Tuning a minibinder against an SMI1/KNR4 family protein

The target is an SMI1/KNR4 family protein from Chitinophagaceae, possibly just one domain of it. Its binding site is built largely from loops, with many acidic side chains alongside aromatic and aliphatic ones.

Target sequence: MNPLLQIQEQFGFAYPSLYHQLYADGMLDWGTFGPEWITKQFPELRKRPPLLLFANEFELMPIKDIQSQLEEFADPDYWMNINPALHFIPFAQNGAGDMFCFLQEEGNQENMPIAFLWHDANRAVCKAKNLQDFIFRSMLEAVADIEEPEYGLLEEENFREDLGNFLSSHQPYLSPRQYQIIAAIYSKDKNRNPLISEEELEDIIQKEIAWDRLDTTFPYQTN

The starting binder is a helical miniprotein of 65 residues: GLAERRKRRRVGKVLKMLRIAVLSELVDDDEQAELRALIDKYDDSGDDDDYRVAFARVKAVLRGE

Predicted structure:
């Protein structure tokens, strides 16, 4: 059985169709971490990068871990003390334990916002009005405001090829305009450092994915 | 502000690399703790030199150095 359908049935929600598309296209599979991931799996993954492989702080949550994370969110003794009136559906994390979640609200399953839950504060950040805009934002952030030409998993000797492959594999999940903006930025001379400044990034985000909740915060804990 | 968001993003980037190194079994527990301490030092100080040290050390691990 499709594991997404099992999770949906167990927890009573529906993923947006874009997330199902990502699953069907093999984009929700970073392989299996282990001693050979860097030497054998990553070299193949970088040829057709799965969802946000080269994003700065984004680590895709394996589907098998999503179920256990949802069970923990539902536990009233869970250490994050999540307000049961808030319906977070985790799909990714960073190395610090912060989580990227769909925020389920009445009538929004195709356009669930992306919330970023800080593990060390009672604070959730509204990152994008839907998954498509979040992908767009994250691909720009991947090349923003960095003093180093190497961006995490991106390496100097493969930089152009990696960015080209990253853009190519993500094109189906972006609007034509979103794709054109990223392509223009990714085509900039590598000797320009960074490819996009923090100020340019903020301007593009405010202009292209404008949303009245964008970058606002709210508390997620029970009082 | 912008400076705090930049620092948090940088910390997250280095921690992503460290987590991949740990999950790929490239470091033992002692080295993981040492590398984490370098990242935490940057998080506390906000000093660009601390960031460069943490980034370089973790990147070297991913390169097999």
């Amino acid at each position: 059985m499709n594991p997404l359908l099992q999770i949906q049935e167990q927890f009573g929600f529906a993923y947006p169709s874009l997330y199902h598309q990502l699953y069907a296209d093999g984009m929700l599979d970073w392989g299996t971490f282990g001693p050979e991931w860097i030497t054998k799996q990553f070299p193949e993954l970088r040829k057709r990068p799965p969802l946000l492989l080269f994003a700065n702080e984004f680590e895709l949550m394996p589907i098998k871990d999503i179920q256990s994370q949802l069970e923990e969110f539902a536990d009233p003794d869970y250490w994050m003390n999540i307000n049961p009136a808030l319906h977070f559906i985790p799909f990714a994390q960073n190395g610090a334990g912060d989580m990227f979640c769909f925020l389920q609200e009445e009538g929004n399953q195709e356009n669930m916002p992306i919330a970023f839950l800080w593990h060390d504060a009672n604070r959730a950040v509204c990152k994008a009005k839907n998954l498509q805009d979040f992908i767009f934002r994250s691909m720009l952030e991947a090349v923003a405001d960095i003093e180093e030409p190497e961006y995490g998993l991106l390496e100097e000797e493969n930089f152009r090829e990696d960015l080209g492959n990253f853009l190519s594999s993500h094109q189906p999940y972006l609007s034509p305009r979103q794709y054109q903006i990223i392509a223009a930025i990714y085509s900039k001379d590598k000797n320009r450092n960074p490819l996009i400044s923090e100020e340019e990034l903020e301007d593009i985000i405010q202009k292209e994915i404008a949303w009245d909740r964008l970058d606002t915060t709210f508390p997620y804990q029970t009082n | 502000g912008l400076a705090e968001r930049r620092k948090r993003r940088r910390v997250g980037k280095v921690l992503k690399m460290l987590r991949i190194a740990v999950l790929s079994e490239l470091v033992d527990d002692d080295e993981q703790a040492e590398l984490r301490a370098l990242i935490d030092k940057y998080d506390d100080s906000g000093d660009d030199d601390d960031y460069r040290v943490a980034f370089a050390r973790v990147k070297a691990v991913l390169r097999g150095e």

All structures and outcomes here come from computed predictions of the interface, and no affinity has been measured. Every mutation is in the binder, and each mutant is compared with the parent, meaning the best design so far. The binder meets the target mainly through its first and third helices.

1. Ile20Val and Lys59Tyr come together. Ile20, in the first helix, rests against the target's Phe33, Trp37 and Leu153, while Lys59, in the third, hydrogen bonds to the target backbone at Gly152 and Leu154. Predicted binding is much weaker, and the mutant cannot be placed reliably. Valine may underfill the hydrophobic patch, or tyrosine may fail to replace lysine's hydrogen bonds, but the pair cannot be separated.

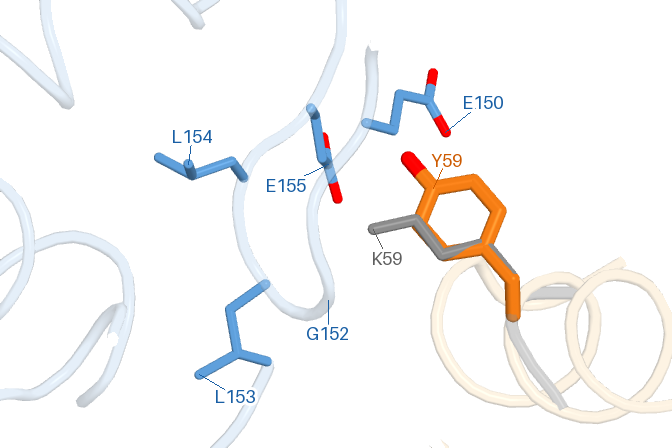
Lys59Tyr, laid onto the parent's pose near target Gly152, Leu154 and Glu155, with the old side chain gray, the new one orange and target residues blue. Here and below, any dashes link polar atoms that lie close in one sampled model; the text follows the consensus of the predictions, so the two can differ.

2. Ile20Tyr changes the residue facing target Phe33, Trp37 and Leu153 on its own. This mutant is predicted to bind far more weakly, with no dependable binding geometry. A large ring ending in a hydroxyl probably fits badly where a compact hydrocarbon sat.

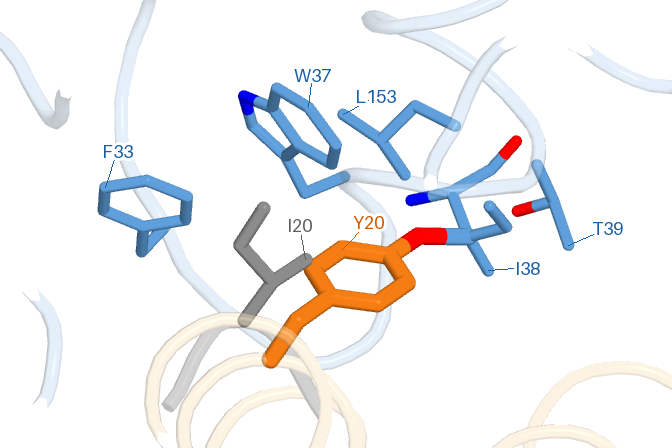
Ile20Tyr with target Phe33, Trp37, Ile38 and Leu153.

3. Gly12Thr adds a side chain in the first helix, where glycine only grazes target Asn56 and Glu57. It is predicted to diminish binding. Threonine also brushes target Asn94 and Gly95 without forming a firm contact, and binder Lys16 stops leaning on target Glu57. A side chain that branches right beside the backbone is often awkward in a helix, and this one seems to gain little in return.

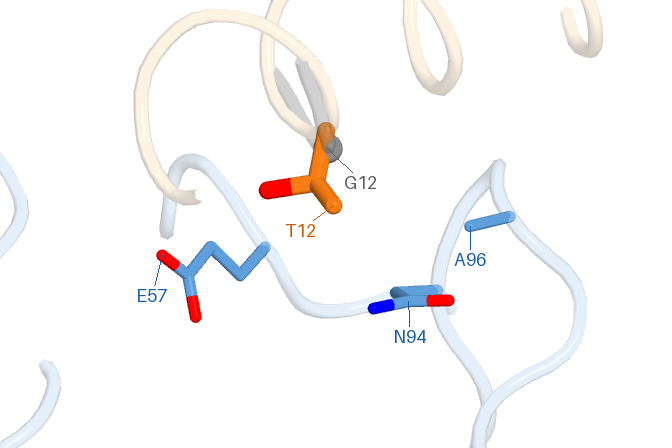
Gly12Thr with target Glu57, Asn94 and Ala96.

4. Ile20Met puts a flexible, unbranched hydrophobic residue in place of the isoleucine touching target Phe33, Trp37 and Leu153. The change is computed to be strongly unfavorable, and the docking becomes uncertain. Hydrophobicity alone appears insufficient here, which suggests that isoleucine's shape matters.

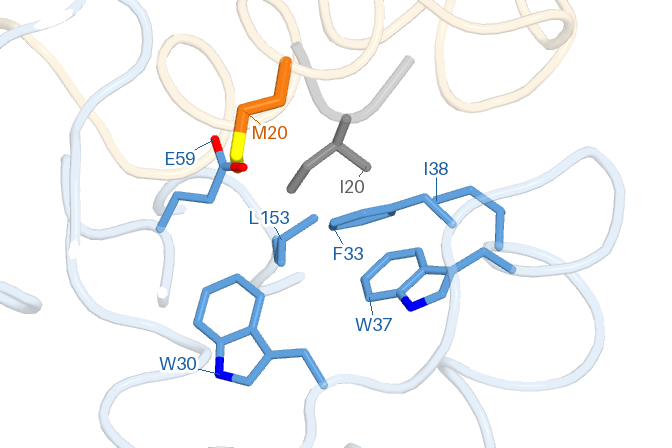
Ile20Met, laid onto the parent's pose, with target Phe33, Trp37 and Leu153.

5. Gly12Arg is paired with Lys59Asn. The glycine lies close to target Asn56 and Glu57, and the lysine reaches the target backbone at Gly152 and Leu154. Predicted binding is far weaker, leaving no trustworthy pose to inspect. Asparagine may be too short for those hydrogen bonds, or arginine may be hard to accommodate despite the acids nearby. Either mutation, or both, could be responsible.

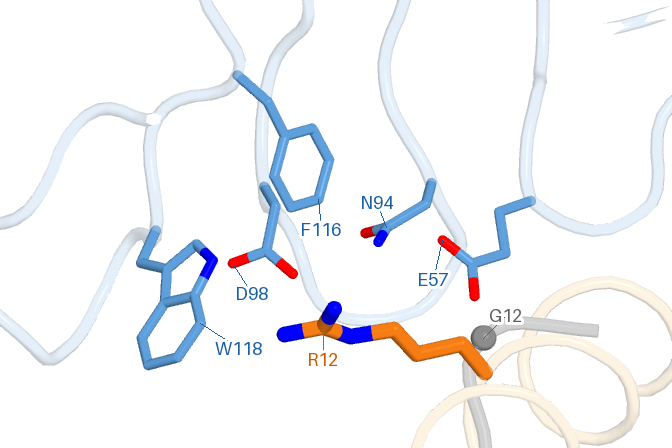
Gly12Arg with target Glu57, Asn94, Asp98 and Trp118.

6. Arg5His and Phe55Leu alter the first and third helices. Arg5 has only a glancing contact with target Glu202, and Phe55 lies against target Glu148 and Glu150. Predicted binding is about the same. His5 now meets target Val125, while Leu55 finds no lasting partner. Elsewhere, binder Glu4 gains contact with target Trp118 and a salt bridge to target Arg123, and binder Lys59 loses its bond to target Gly152. Gains and losses may cancel, and the parent is kept.

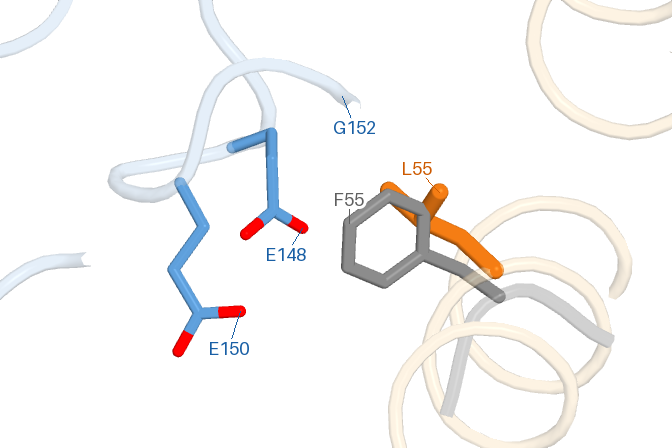
Phe55Leu with target Glu148, Glu150 and Gly152.

7. Leu15Trp and Ser24His both enlarge residues in the first helix. Leu15 sits against target Gly95 and Ala96, and Ser24 skims target Phe33, Gly34, Pro35, Trp37 and Ile38. The mutant is predicted to bind much more weakly and has no convincing placement. Both positions lie near target loops, so crowding is plausible at either.

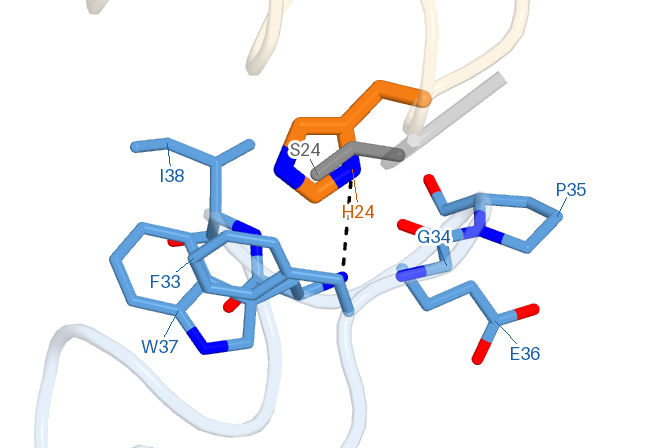
Ser24His with the target stretch from Phe33 to Ile38.

8. Leu62Val shortens a third-helix residue that touches target Ile38. The change is computed to be roughly neutral. Valine still reaches Ile38, which probably explains the tolerance. Binder Tyr51 picks up target Glu150, while binder Lys59 gives up its hydrogen bond to target Gly152. The mutation is not carried forward.

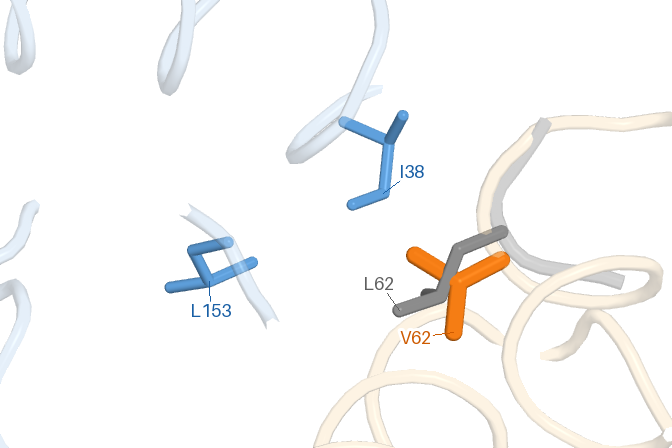
Leu62Val with target Ile38 and Leu153.

9. Ser24Ile replaces only the serine that lightly touches target Phe33, Gly34, Pro35, Trp37 and Ile38. It is predicted to diminish binding sharply, and the pose is no longer well defined. Although the surroundings are hydrophobic, there may be room for only a small residue. That would also fit mutant 7, without clearing Leu15Trp.

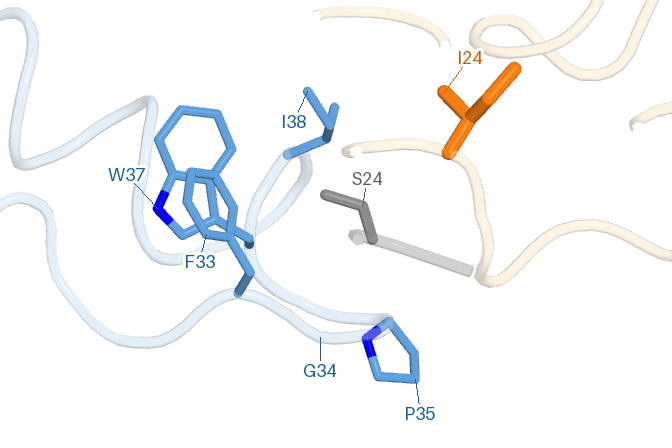
Ser24Ile, laid onto the parent's pose, with target Phe33, Gly34, Pro35, Trp37 and Ile38.

10. Leu62Phe puts an aromatic ring where leucine meets target Ile38. Predicted binding hardly changes, so the parent stays. Phenylalanine keeps that contact, though binder Leu23 loses its backbone hydrogen bond to target Gly34. Taken with the valine result, this suggests that position 62 accepts hydrophobic residues of quite different sizes.

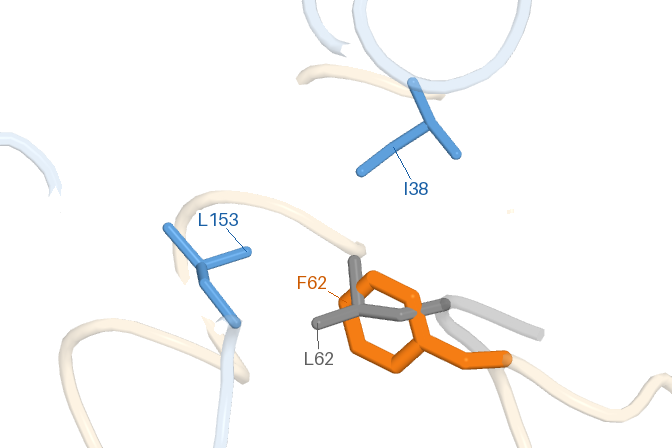
Leu62Phe with target Ile38 and Leu153.

11. Arg6Leu removes a first-helix arginine that lies against target Asp145 and forms a salt bridge with it. The mutant is predicted to bind about as tightly as the parent, and is not adopted. Leucine merely brushes target Asp145 and Glu198. The bridge may be worth little because it is exposed to water, or because neighboring arginines keep this helix attractive to the acidic surface.

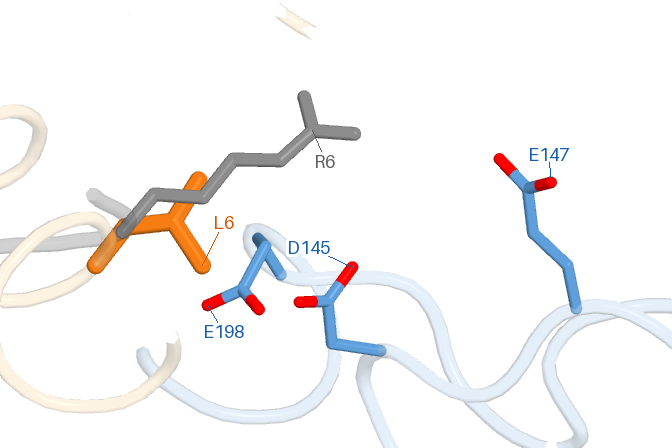
Arg6Leu with target Asp145, Glu147 and Glu198.

12. Lys16Gln changes a well-connected residue in the first helix. The lysine contacts target Trp30, Glu57 and Phe58, and hydrogen bonds to the target backbone at Leu53, Ala55 and Phe58. Predicted binding is essentially unchanged. Glutamine instead hydrogen bonds to target Glu59 and the backbone of target Gly95. Binder Lys13 also gains a bond to the backbone of target Glu150, and binder Arg63 a salt bridge to target Glu157. These replacements may offset the loss, and the parent keeps its lysine.

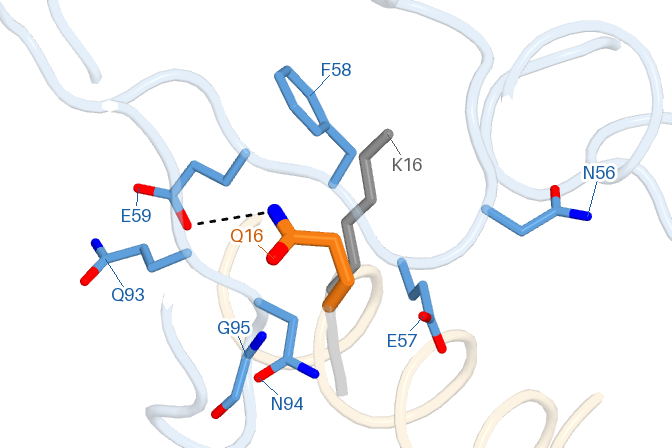
Lys16Gln with target Glu57, Phe58, Glu59 and Gly95.

13. Arg8Lys keeps the charge of a first-helix residue that forms a salt bridge with target Asp98 and rests on target Trp118. It is computed to be about neutral and is set aside. Lysine holds no persistent contact, and binder Leu15 slips away from target Gly95. The arginine's particular interactions therefore seem dispensable, although its positive charge could still help.

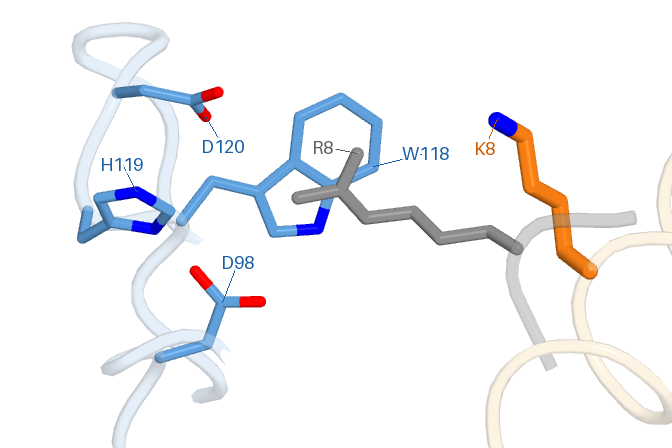
Arg8Lys with target Asp98, Trp118 and Asp120.

14. Leu2Phe comes with Gln32Ala. Leu2, at the start of the first helix, just grazes target Glu198, and Gln32, in the second helix, has no regular target contact. The pair is predicted to boost binding greatly, and this mutant becomes the parent. Phe2 lies against target Glu198 and Glu199, while binder Arg9 gains contact with Glu198 and a salt bridge to target Glu141. The ring may secure the helix end by covering the hydrocarbon parts of the glutamates. Ala32 remains off the interface but could stabilize its own helix, so neither mutation can take sole credit.

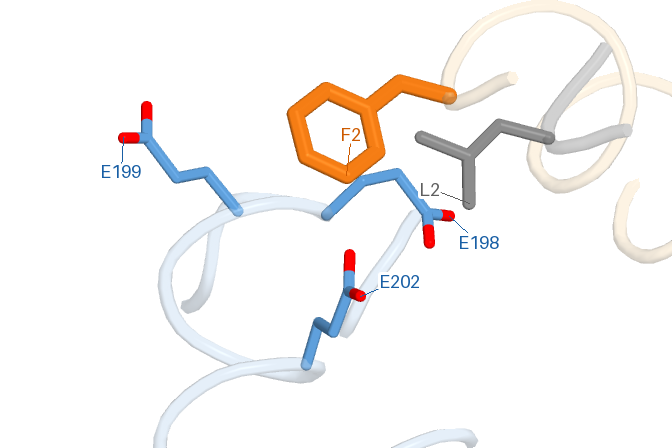
Leu2Phe with target Glu198, Glu199 and Glu202.

15. Gly12Phe, made on the new parent, places a ring where glycine faintly touches target Asn56 and Glu57. This mutant is predicted to bind more tightly and takes over as the parent. Phe12 settles against target Glu57, Asn94 and Ala96. Binder Arg9 trades target Glu141 for Ala144, and binder Arg8 leaves target Trp118. The flat ring probably fills space that threonine could not use well, and without the extra charge of arginine, although both were tried on the earlier parent.

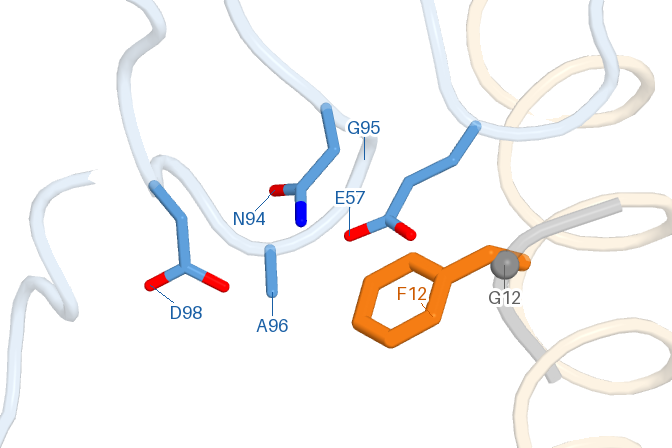
Gly12Phe with target Glu57, Asn94 and Ala96.

16. Leu23Ala trims a residue near the end of the first helix that rests on target Phe33. The mutation is computed to be highly unfavorable. Alanine still touches Phe33, and contacts shift both ways: binder Ser24 gains a hydrogen bond to the backbone of target Gly34, for example, while binder Lys59 loses a salt bridge to target Glu155. These shifts do not explain so large a drop, but a methyl group presumably buries much less of the aromatic ring.

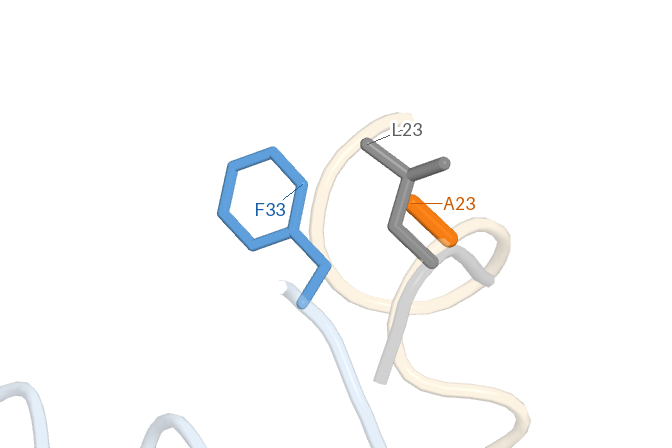
Leu23Ala with target Phe33.

17. Lys13Tyr replaces a first-helix lysine that touches target Asn56 and Gly152, hydrogen bonds to the target backbone at Asp145 and Glu150, and forms a salt bridge with Asp145. Predicted binding is much weaker. Tyrosine contacts target Asn56 and Tyr151 but makes none of those polar bonds, and binder Arg10, Tyr51 and Phe55 lose contacts nearby. This spot likely needs a slender, positively charged side chain to satisfy its carbonyls and carboxylate.

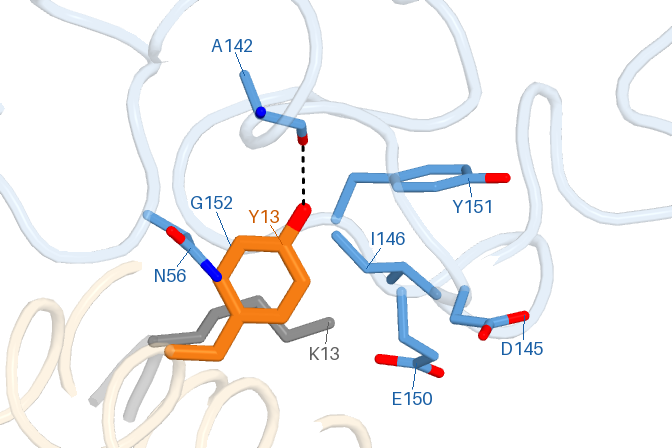
Lys13Tyr with target Asn56, Asp145, Glu150, Tyr151 and Gly152.

The best design is mutant 15, carrying Leu2Phe, Gly12Phe and Gln32Ala. Its modelled interface is confident, and it is predicted to bind far more tightly than the starting design.

Final sequence: GFAERRKRRRVFKVLKMLRIAVLSELVDDDEAAELRALIDKYDDSGDDDDYRVAFARVKAVLRGE

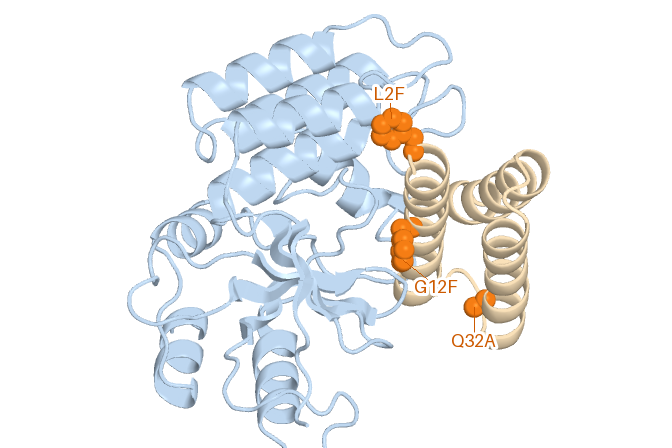
The final complex, with the target pale blue, the binder pale orange and the side chains that differ from the start as orange spheres.

For this target, the predictions favor a binder whose first helix combines close hydrophobic fit with well-placed positive charge. They favor isoleucine at binder position 20 against target Phe33, Trp37 and Leu153, leucine at 23 against Phe33, and a small residue such as serine at 24. Position 13 does best with lysine reaching target Asp145 and nearby backbone, and position 12 with phenylalanine against target Glu57, Asn94 and Ala96. Phenylalanine at 2, beside target Glu198 and Glu199, is favored together with alanine at 32.

Binder positions 6, 8, 16 and 62 tolerate the substitutions tried, as do 5 and 55 when changed together. Lys59 is sensible to keep, though it is never mutated alone. The predictions argue against reshaping Ile20, shrinking Leu23, enlarging Ser24, putting threonine at 12, or trading the charge of Lys13 for an aromatic ring.